The starting design is a nanobody of 120 residues that sits with all three CDR loops against its target, an HTH LytTR-type domain-containing protein from Lachnospiraceae. Every structure and effect described here comes from computational prediction, and none is measured.

Target sequence: MGQVTLTFVEGEAALEPDEILYIETCRHKNIFHTKERTYSIYRKMDEIEALMEGMEFLRCHQSFLVNMRYIRKISSYVMTLTTGQELSVPKARYREVKRRYAEYLERDKR

Starting binder sequence: QLQLVETGGGLVKPGGSLRLSCVVSGFRFRFSYLAWVRQAPGKELEWVSDIDVYLGKPYYADSVKGRFTISTDNAKNTLYLQMSSLKPEDTAVYYCARGRGPVLESYSYWGQGTQVTVSS

Predicted complex (target, then binder):
């Protein structure tokens, strides 16, 4: 499995994509949430989203980029993560977010 | 290559206990989302329990909550279902499954199943 190597405020780190639960914008930096800790970076969310292309991350909100592996359900404009955490999904994005998640769930069928 | 193999089924009296095992190969076990699903004779598939292996976060159907415990042993690439206080209604073929999420239709890989029979 490939790794994402980036220079964070905390130093250079290599993360497997599936170690990253979601990425959250806080003021002018983005926070990578993992099971055990966080990592911070000053790169813009659009740049991070492009870097994570093909790794099954979903931009459900201007401030959230979520690893679809950790989504439990999407209902009533709320994305519930497998941690139990709930993230808001704006009305303008909701149909596309649900479509992308449905495609993710279907991709491994054979 | 990609395999899920269930063992541990059998005949048990009501009130008894049984532990099912599922050995998983050909997947990255660490990041797997694994489930137990059962089918009683003449009935539809019923989701029993699932677990996010990486987070260690389990979920249960109401019908088994408090009686069944799902767990994993990462070193052995094995998923378990500890069943206690068994009832005749628990009689079914139990399948181990791997999927991308908790929705029953999302499970793409299945074992062959193990029979559990709860009878006097």
């Amino acid at each position: 499995m490939g790794q994402v190597t980036l220079t964070f405020v905390e130093g250079e780190a290599a993360l497997e994509p599936d170690e990253i639960l979601y990425i959250e914008t806080c003021r002018h930096k983005n926070i990578f949430h993992t099971k055990e800790r966080t990592y911070s970076i000053y790169r813009k969310m659009d740049e991070i989203e492009a870097l994570m292309e093909g790794m099954e991350f979903l931009r459900c909100h201007q401030s959230f980029l979520v690893n679809m592996r950790y989504i439990r359900k999407i209902s009533s404009y709320v994305m519930t993560l497998t941690t139990g955490q709930e993230l808001s999904v704006p009305k303008a994005r909701y149909r596309e977010v649900k479509r992308r998640y449905a495609e993710y769930l279907e991709r491994d069928k054979r | 290559q990609l395999q899920l193999v269930e063992t541990g089924g059998g005949l048990v009296k009501p009130g008894g206990s049984l532990r099912l095992s599922c050995v998983v190969s050909g997947f990255r076990f660490r990041f797997s989302y694994l489930a137990w699903v059962r089918q009683a004779p003449g009935k539809e598939l019923e989701w029993v329990s699932d677990i996010d292996v990486y987070l260690g976060k389990p979920y249960y159907a109401d019908s088994v909550k408090g009686r069944f415990t799902i767990s994993t042993d990462n070193a052995k690439n094995t998923l378990y279902l500890q069943m206690s206080s068994l009832k005749p209604e628990d009689t079914a073929v139990y399948y181990c499954a791997r999927g991308r999420g908790p929705v029953l239709e999302s499970y793409s890989y299945w074992g062959q199943g193990t029979q559990v029979t709860v009878s006097s």

Numbering runs sequentially along each chain, without an antibody scheme. The binder's CDR1 meets an acidic patch formed by target Glu16, Asp18 and Glu19. CDR2 lies across target Lys35, Arg69, Tyr70, Arg72 and Thr82, while CDR3 reaches the target's C-terminal stretch, from Tyr104 to Lys109. Each round edits the reference, the best design so far, which is initially this one.

Round 1 combines Arg28Asn, Tyr59Gln and Arg100Ile. Binder Arg28 pairs with target Glu16, and binder Tyr59 touches target Arg72 and Thr82. Binder Arg100 forms a salt bridge with target Glu56 and lies against target Tyr104, Leu105 and Asp108. These edits are predicted to yield a far looser binder. No reliable pose emerges, perhaps because all three loops lose contacts at once.

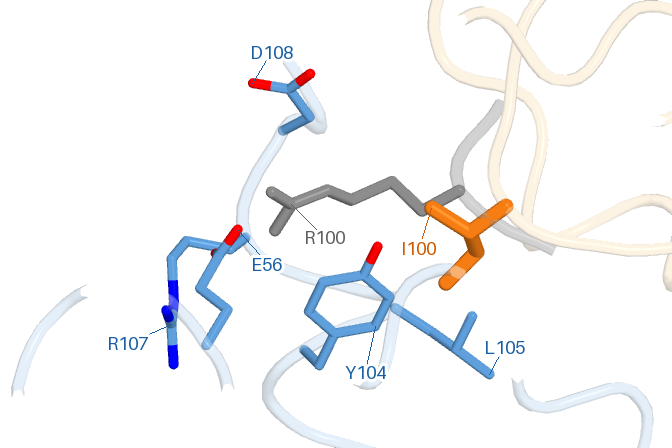
Arg100Ile, overlaid on the earlier pose, with the old side chain gray, the new one orange, and target Glu56, Tyr104 and Asp108 blue. In every panel, a dashed line is a polar contact in that particular model; the description keeps to bonds found in a majority of the models.

Round 2 makes Tyr33Asp, replacing a side chain that hydrogen-bonds to target Arg72. Following this edit, the binder is expected to bind less tightly. It adopts a different pose, where its Asp33 makes a backbone hydrogen bond to target Asp18 but brings two negative charges together. Losing the ring and adding that repulsion may both cost something.

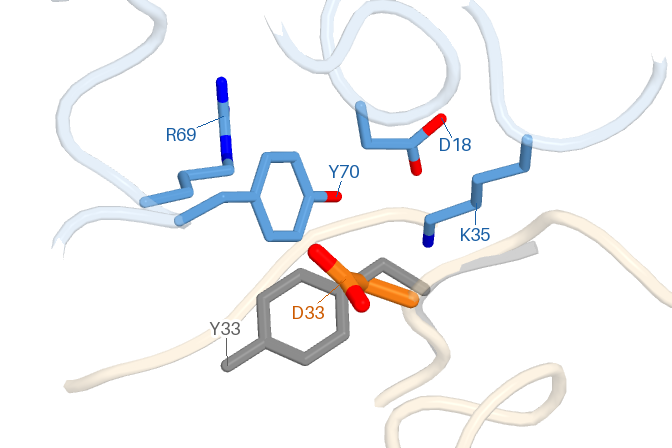
Tyr33Asp near target Asp18 and Arg69, with the old binder overlaid on the new pose.

Round 3 pairs Arg28His with Arg100Ile, replacing the salt-bridge partners of target Glu16 and Glu56. The variant loses much of its predicted affinity and cannot be placed reliably. Neither replacement offers arginine's reach or dependable charge, a plausible cause, though their shares cannot be separated.

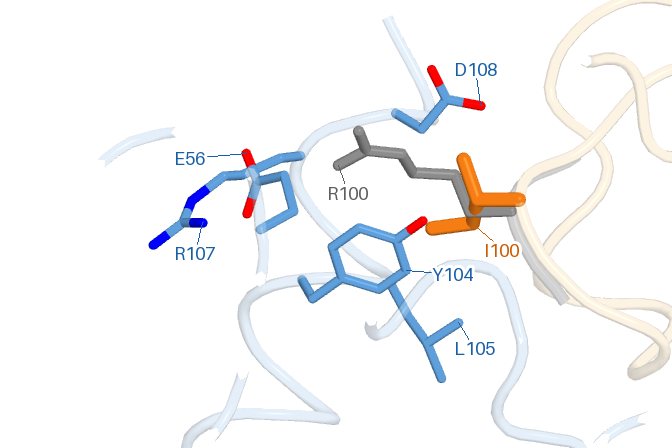
Arg100Ile with target Glu56, Tyr104, Leu105 and Asp108.

Round 4 tries Val53Tyr and Ser106Arg. The valine grazes target Arg69, and the serine rests on target Leu105. Together the edits yield a much looser binder in the prediction. The new tyrosine finds no stable partner, while the arginine adds a hydrogen bond to the backbone of target Leu105. Elsewhere, binder Tyr33 and Arg100 lose their original hydrogen bonds, suggesting that the added bulk disturbs its neighbours.

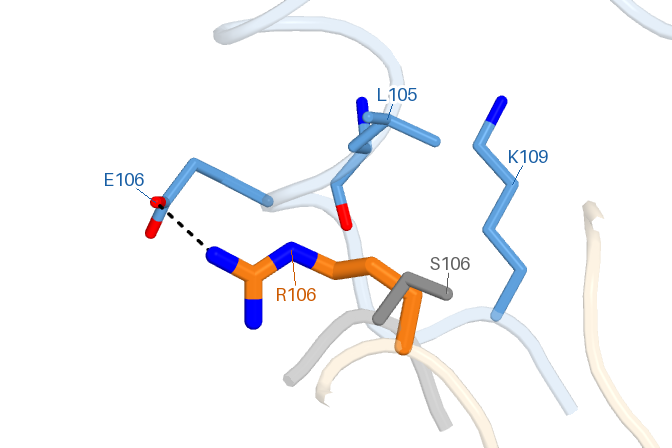
Ser106Arg with target Leu105, Glu106 and Lys109.

Round 5 brings Asp52Phe, Arg100Thr and Tyr109Leu. The aspartate bonds with target Arg69 and Thr82, the arginine pairs with target Glu56, and the tyrosine brushes target Asp108. Following these edits, the binder is expected to bind far less tightly, and its placement becomes uncertain. Loss of binder Arg100 is a recurring suspect, though it has not been changed alone.

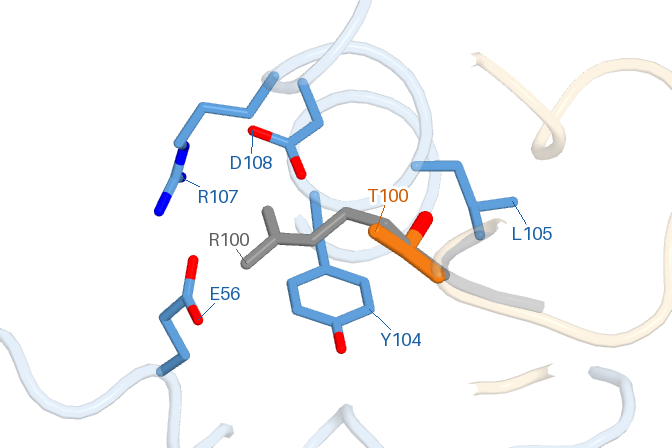
Arg100Thr, overlaid on the earlier pose, with target Glu56, Tyr104 and Asp108.

Round 6, still working from the starting design, makes Tyr107Leu at a CDR3 position with no lasting target contact. The variant gains predicted affinity and becomes the reference. The leucine has no lasting contact either. Binder Phe31 now leans on target Arg69, while CDR3 gives up hydrogen bonds to target Asp108 and Lys109. These contacts do not explain the gain, which may reflect how the loop settles.

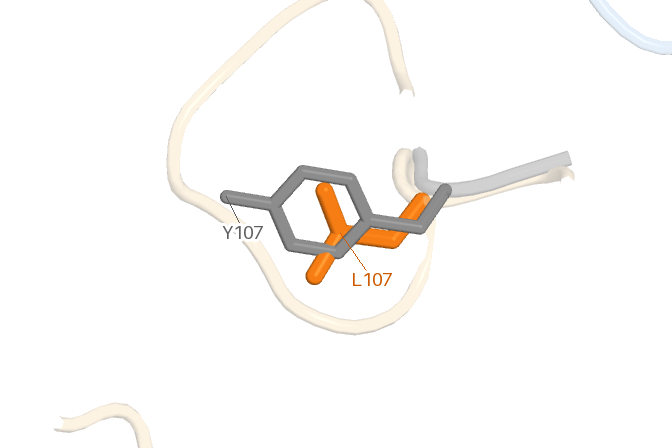
Tyr107Leu, with no target residue near enough to draw.

Round 7 combines Tyr33Trp and Tyr54Phe. In the reference, binder Tyr33 only skims target Arg72, and binder Tyr54 nestles among target Glu19, Lys35 and Tyr70. The pair is predicted to yield a tighter binder, and both edits carry forward. The tryptophan lies against target Arg72 and Thr82, while the phenylalanine keeps its predecessor's contacts. The broader indole ring may help in this setting, but neither edit can take sole credit.

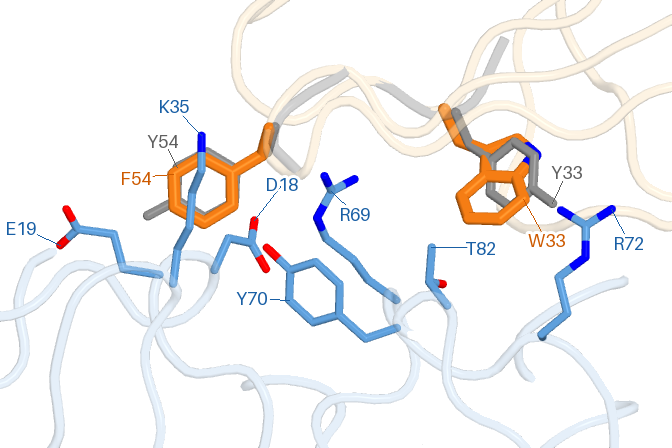
Tyr54Phe and Tyr33Trp with target Glu19, Lys35, Tyr70, Arg72 and Thr82.

Round 8 applies Asp52Val, Phe54Tyr and Val103Gly. The aspartate pairs with target Arg69 and touches target Tyr70 and Thr82, the phenylalanine sits by target Lys35, and binder Val103 rests on target Leu105. Following these edits, the binder is expected to bind more tightly, and it becomes the reference. Binder Val52 touches target Tyr70, while binder Gly103 has no stable contact. The restored tyrosine reaches target Leu21 and hydrogen-bonds to the backbones of target Glu19 and Lys35. Nonpolar packing and added hydrogen bonds may together outweigh the lost salt bridge.

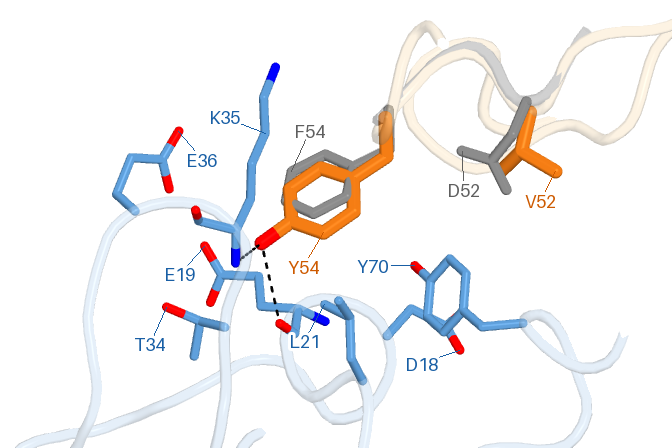
Phe54Tyr and Asp52Val with target Glu19, Leu21, Lys35 and Tyr70.

Round 9 tries Tyr54Phe, Lys57Val and Ser106Ala. The tyrosine holds the contacts just described, the lysine touches target Thr83, and the serine grazes target Leu105 and Lys109. The variant roughly keeps its predicted affinity, so the reference stays. The phenylalanine lacks the hydroxyl's bonds but retains most ring packing, and the valine and alanine make only glancing contact. The ring may therefore matter more than its hydroxyl.

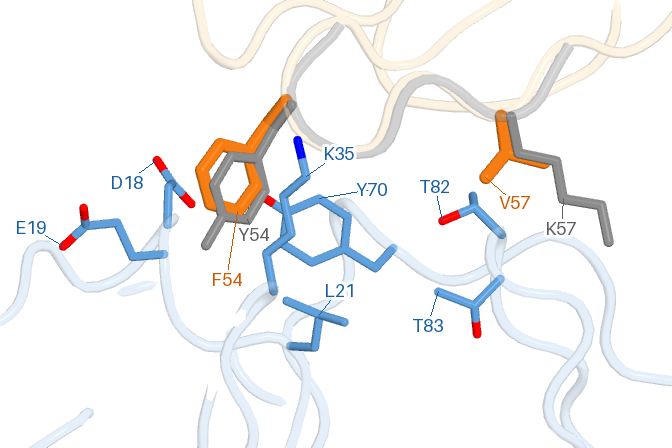
Tyr54Phe and Lys57Val with target Lys35, Tyr70, Thr82 and Thr83.

Round 10 pairs Lys57His with Tyr59Asp. The lysine touches target Thr83, while the tyrosine lies on target Arg72 and hydrogen-bonds to the backbone of target Thr82. These edits yield a looser binder in the prediction. The histidine touches both threonines, and the aspartate still meets target Arg72 but loses the hydrogen bond. It is probably too short to do the tyrosine's job, though the histidine could contribute.

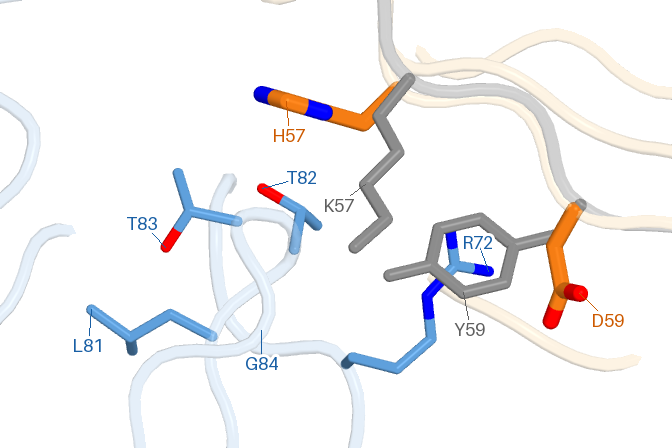
Lys57His and Tyr59Asp with target Arg72, Thr82 and Thr83.

Round 11 brings Tyr54Trp, Pro102Trp and Ser108Gly. The tyrosine bonds to target Glu19 and Lys35, the proline rests on target Arg72, and the serine on target Asp108. Following these edits, the binder is expected to bind far less tightly. Binder Trp54 loses the tyrosine's hydrogen bonds, and the glycine keeps little contact, although binder Trp102 gains a backbone bond with target Ile71. The larger rings may fit poorly, as CDR1 also loses contacts.

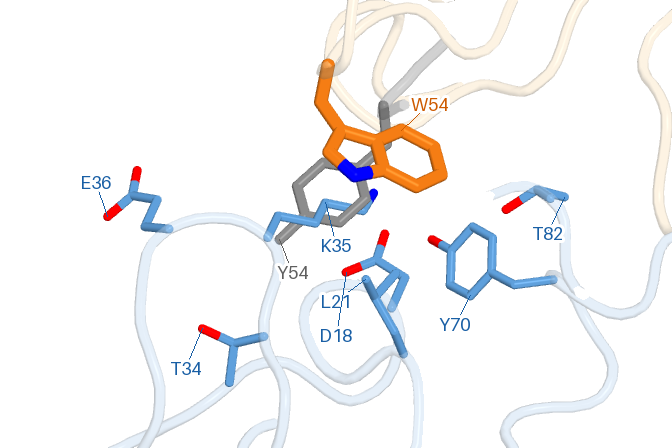
Tyr54Trp with target Leu21, Lys35 and Tyr70.

Round 12 combines Val52Ile, Tyr54Phe and Lys57Val. The first two positions both touch target Tyr70, and the lysine touches target Thr83. The variant keeps about the same computed affinity and is not carried forward. The isoleucine additionally reaches target Arg69 and Thr82, and the new valine also meets that threonine. However, the hydroxyl's bonds vanish and binder Trp33 leaves target Arg72, so gains and losses may cancel.

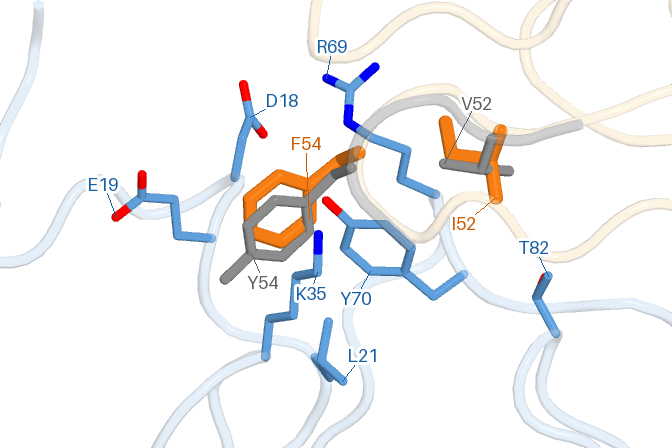
Tyr54Phe and Val52Ile with target Lys35, Arg69, Tyr70 and Thr82.

Round 13 makes Arg28Pro. This arginine pairs with target Glu16 and Asp18 but also sits near the positive target Arg69. The edit is predicted to yield a binder roughly equivalent to the reference, which stays. The proline makes no lasting contact. Nearby repulsion and the cost of shedding water may leave those salt bridges with little net value.

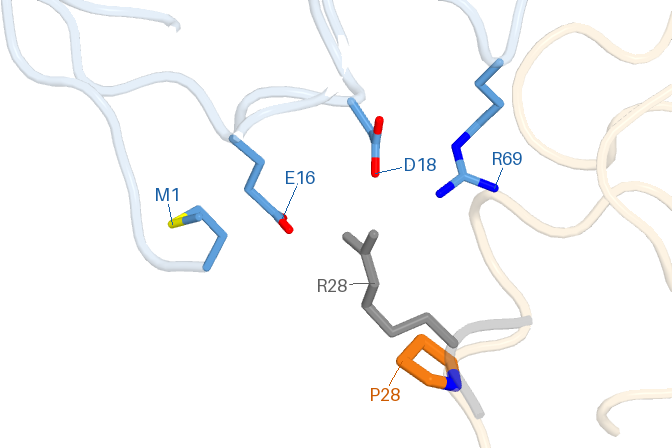
Arg28Pro with target Glu16, Asp18 and Arg69.

Round 14 makes Ser106Ala, where the serine only brushes target Leu105 and Lys109. Following this edit, the binder is expected to bind about as tightly as the reference, which is retained. The alanine brushes the same residues, suggesting that the hydroxyl contributes little.

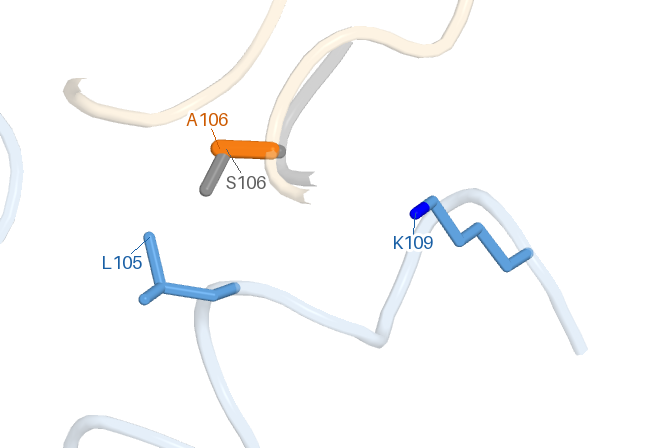
Ser106Ala with target Leu105 and Lys109.

Round 15 applies Trp33Glu, Tyr54Asn and Lys57Thr. The tryptophan covers target Ile71, Arg72 and Thr82, the tyrosine sits among target Glu19, Leu21, Lys35 and Tyr70, and the lysine touches target Thr83. The variant loses a great deal of predicted affinity, and no dependable pose is found. Swapping two aromatic rings for smaller polar groups probably removes too much packing surface.

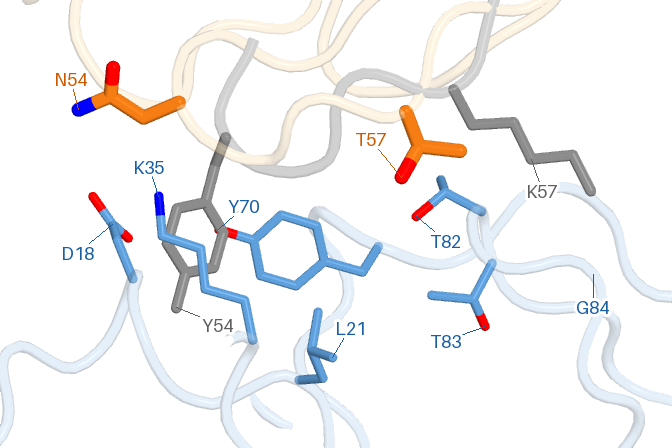
Tyr54Asn and Lys57Thr with target Leu21, Lys35, Tyr70 and Thr83.

Round 16 pairs Ser106Thr with Ser108Tyr. The first serine grazes target Leu105 and Lys109, and the second rests on target Asp108. In the prediction, these edits yield a binder on a par with the reference, which stays. Both new side chains press on target Leu105, and the tyrosine also bonds to its backbone and touches target Asp108 and Lys109. Extra contact near the target's terminus apparently adds little.

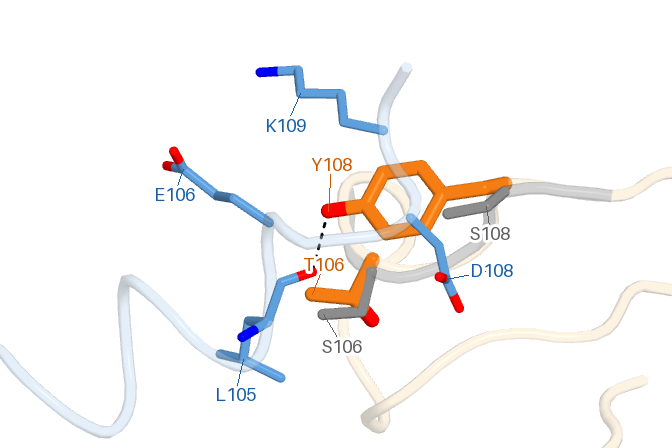
Ser108Tyr and Ser106Thr with target Leu105, Asp108 and Lys109.

Round 17 combines Phe31Pro and Asp50Asn. The phenylalanine spans target Glu16, Asp18, Glu19 and Arg69, bonding to the last through its backbone, and the aspartate forms a salt bridge with target Arg72. Following these edits, the binder is expected to bind much less tightly. The proline touches only target Asp18, and the asparagine offers target Arg72 just a hydrogen bond. The lost ring, backbone bond and charge could each contribute.

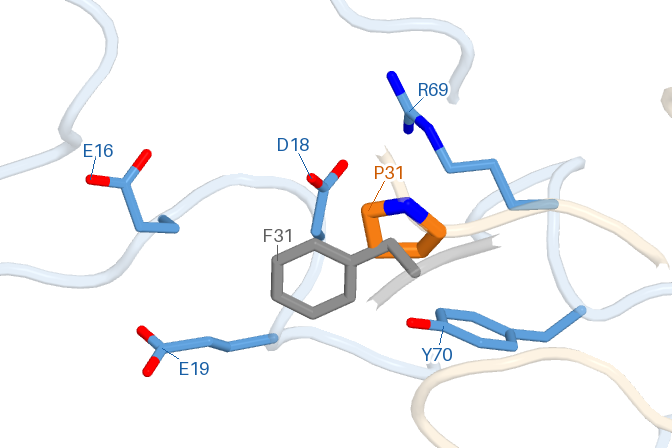
Phe31Pro with target Glu16, Asp18, Glu19 and Arg69.

Round 18 tries Trp33Tyr and Lys57Ala. The tryptophan lies against target Ile71, Arg72 and Thr82, and the lysine against target Thr83. The variant approximately keeps its modelled affinity, leaving the reference unchanged. Both replacements make only faint contact, so the contacts do not explain the tie. Tyrosine seems an adequate ring in this background.

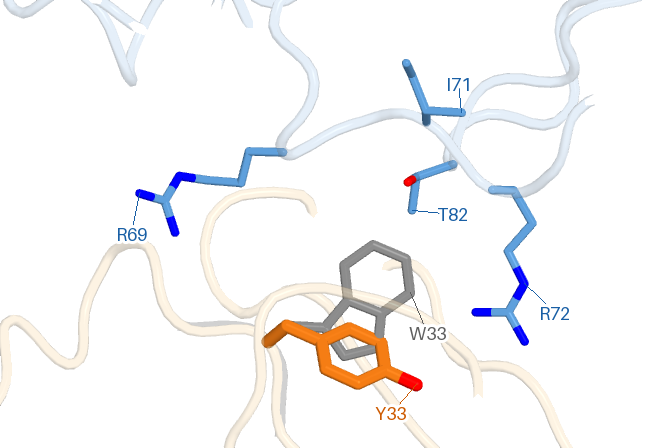
Trp33Tyr with target Ile71, Arg72 and Thr82.

Round 19 makes Asp50Trp, replacing the salt-bridge partner of target Arg72. This edit is predicted to yield a far looser binder, with no trustworthy pose. Tryptophan removes the complementary charge and probably crowds a site already occupied by binder Trp33 and Tyr59.

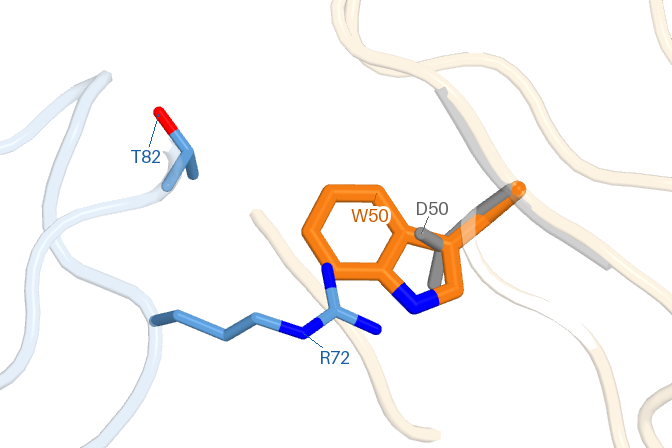
Asp50Trp, overlaid on the earlier pose, with target Arg72 and Thr82.

The best design overall is the reference from round 8, predicted to bind far better than the start. It carries Tyr33Trp, Asp52Val, Val103Gly and Tyr107Leu.

Its sequence: QLQLVETGGGLVKPGGSLRLSCVVSGFRFRFSWLAWVRQAPGKELEWVSDIVVYLGKPYYADSVKGRFTISTDNAKNTLYLQMSSLKPEDTAVYYCARGRGPGLESLSYWGQGTQVTVSS

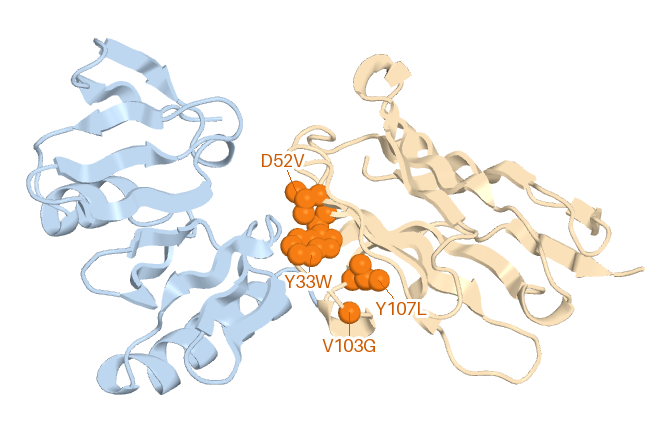
The whole final complex, with the target pale blue, the binder pale orange, and side chains that differ from the start as orange spheres.

Against this target, the predictions favor aromatic packing supported by well-placed charges. Around target Arg72, they favor a small acid at binder position 50, tryptophan or tyrosine at 33, and tyrosine at 59. By target Lys35 and Tyr70, they favor tyrosine or phenylalanine at binder position 54 and accept valine or isoleucine at 52. Binder Phe31 on the acidic patch and binder Arg100, paired with target Glu56 and Asp108, also appear worth keeping, although that evidence comes from combined edits. Leucine is preferred to tyrosine at binder position 107, apparently indirectly.

Binder positions 28, 57, 106 and 108 tolerate some change with no predicted gain. The predictions argue against an acid at 33 or tryptophan at 50 and, less directly, against stripping rings from 31, 54 and 59, shortening 100, or adding bulk at 53, 54 and 102.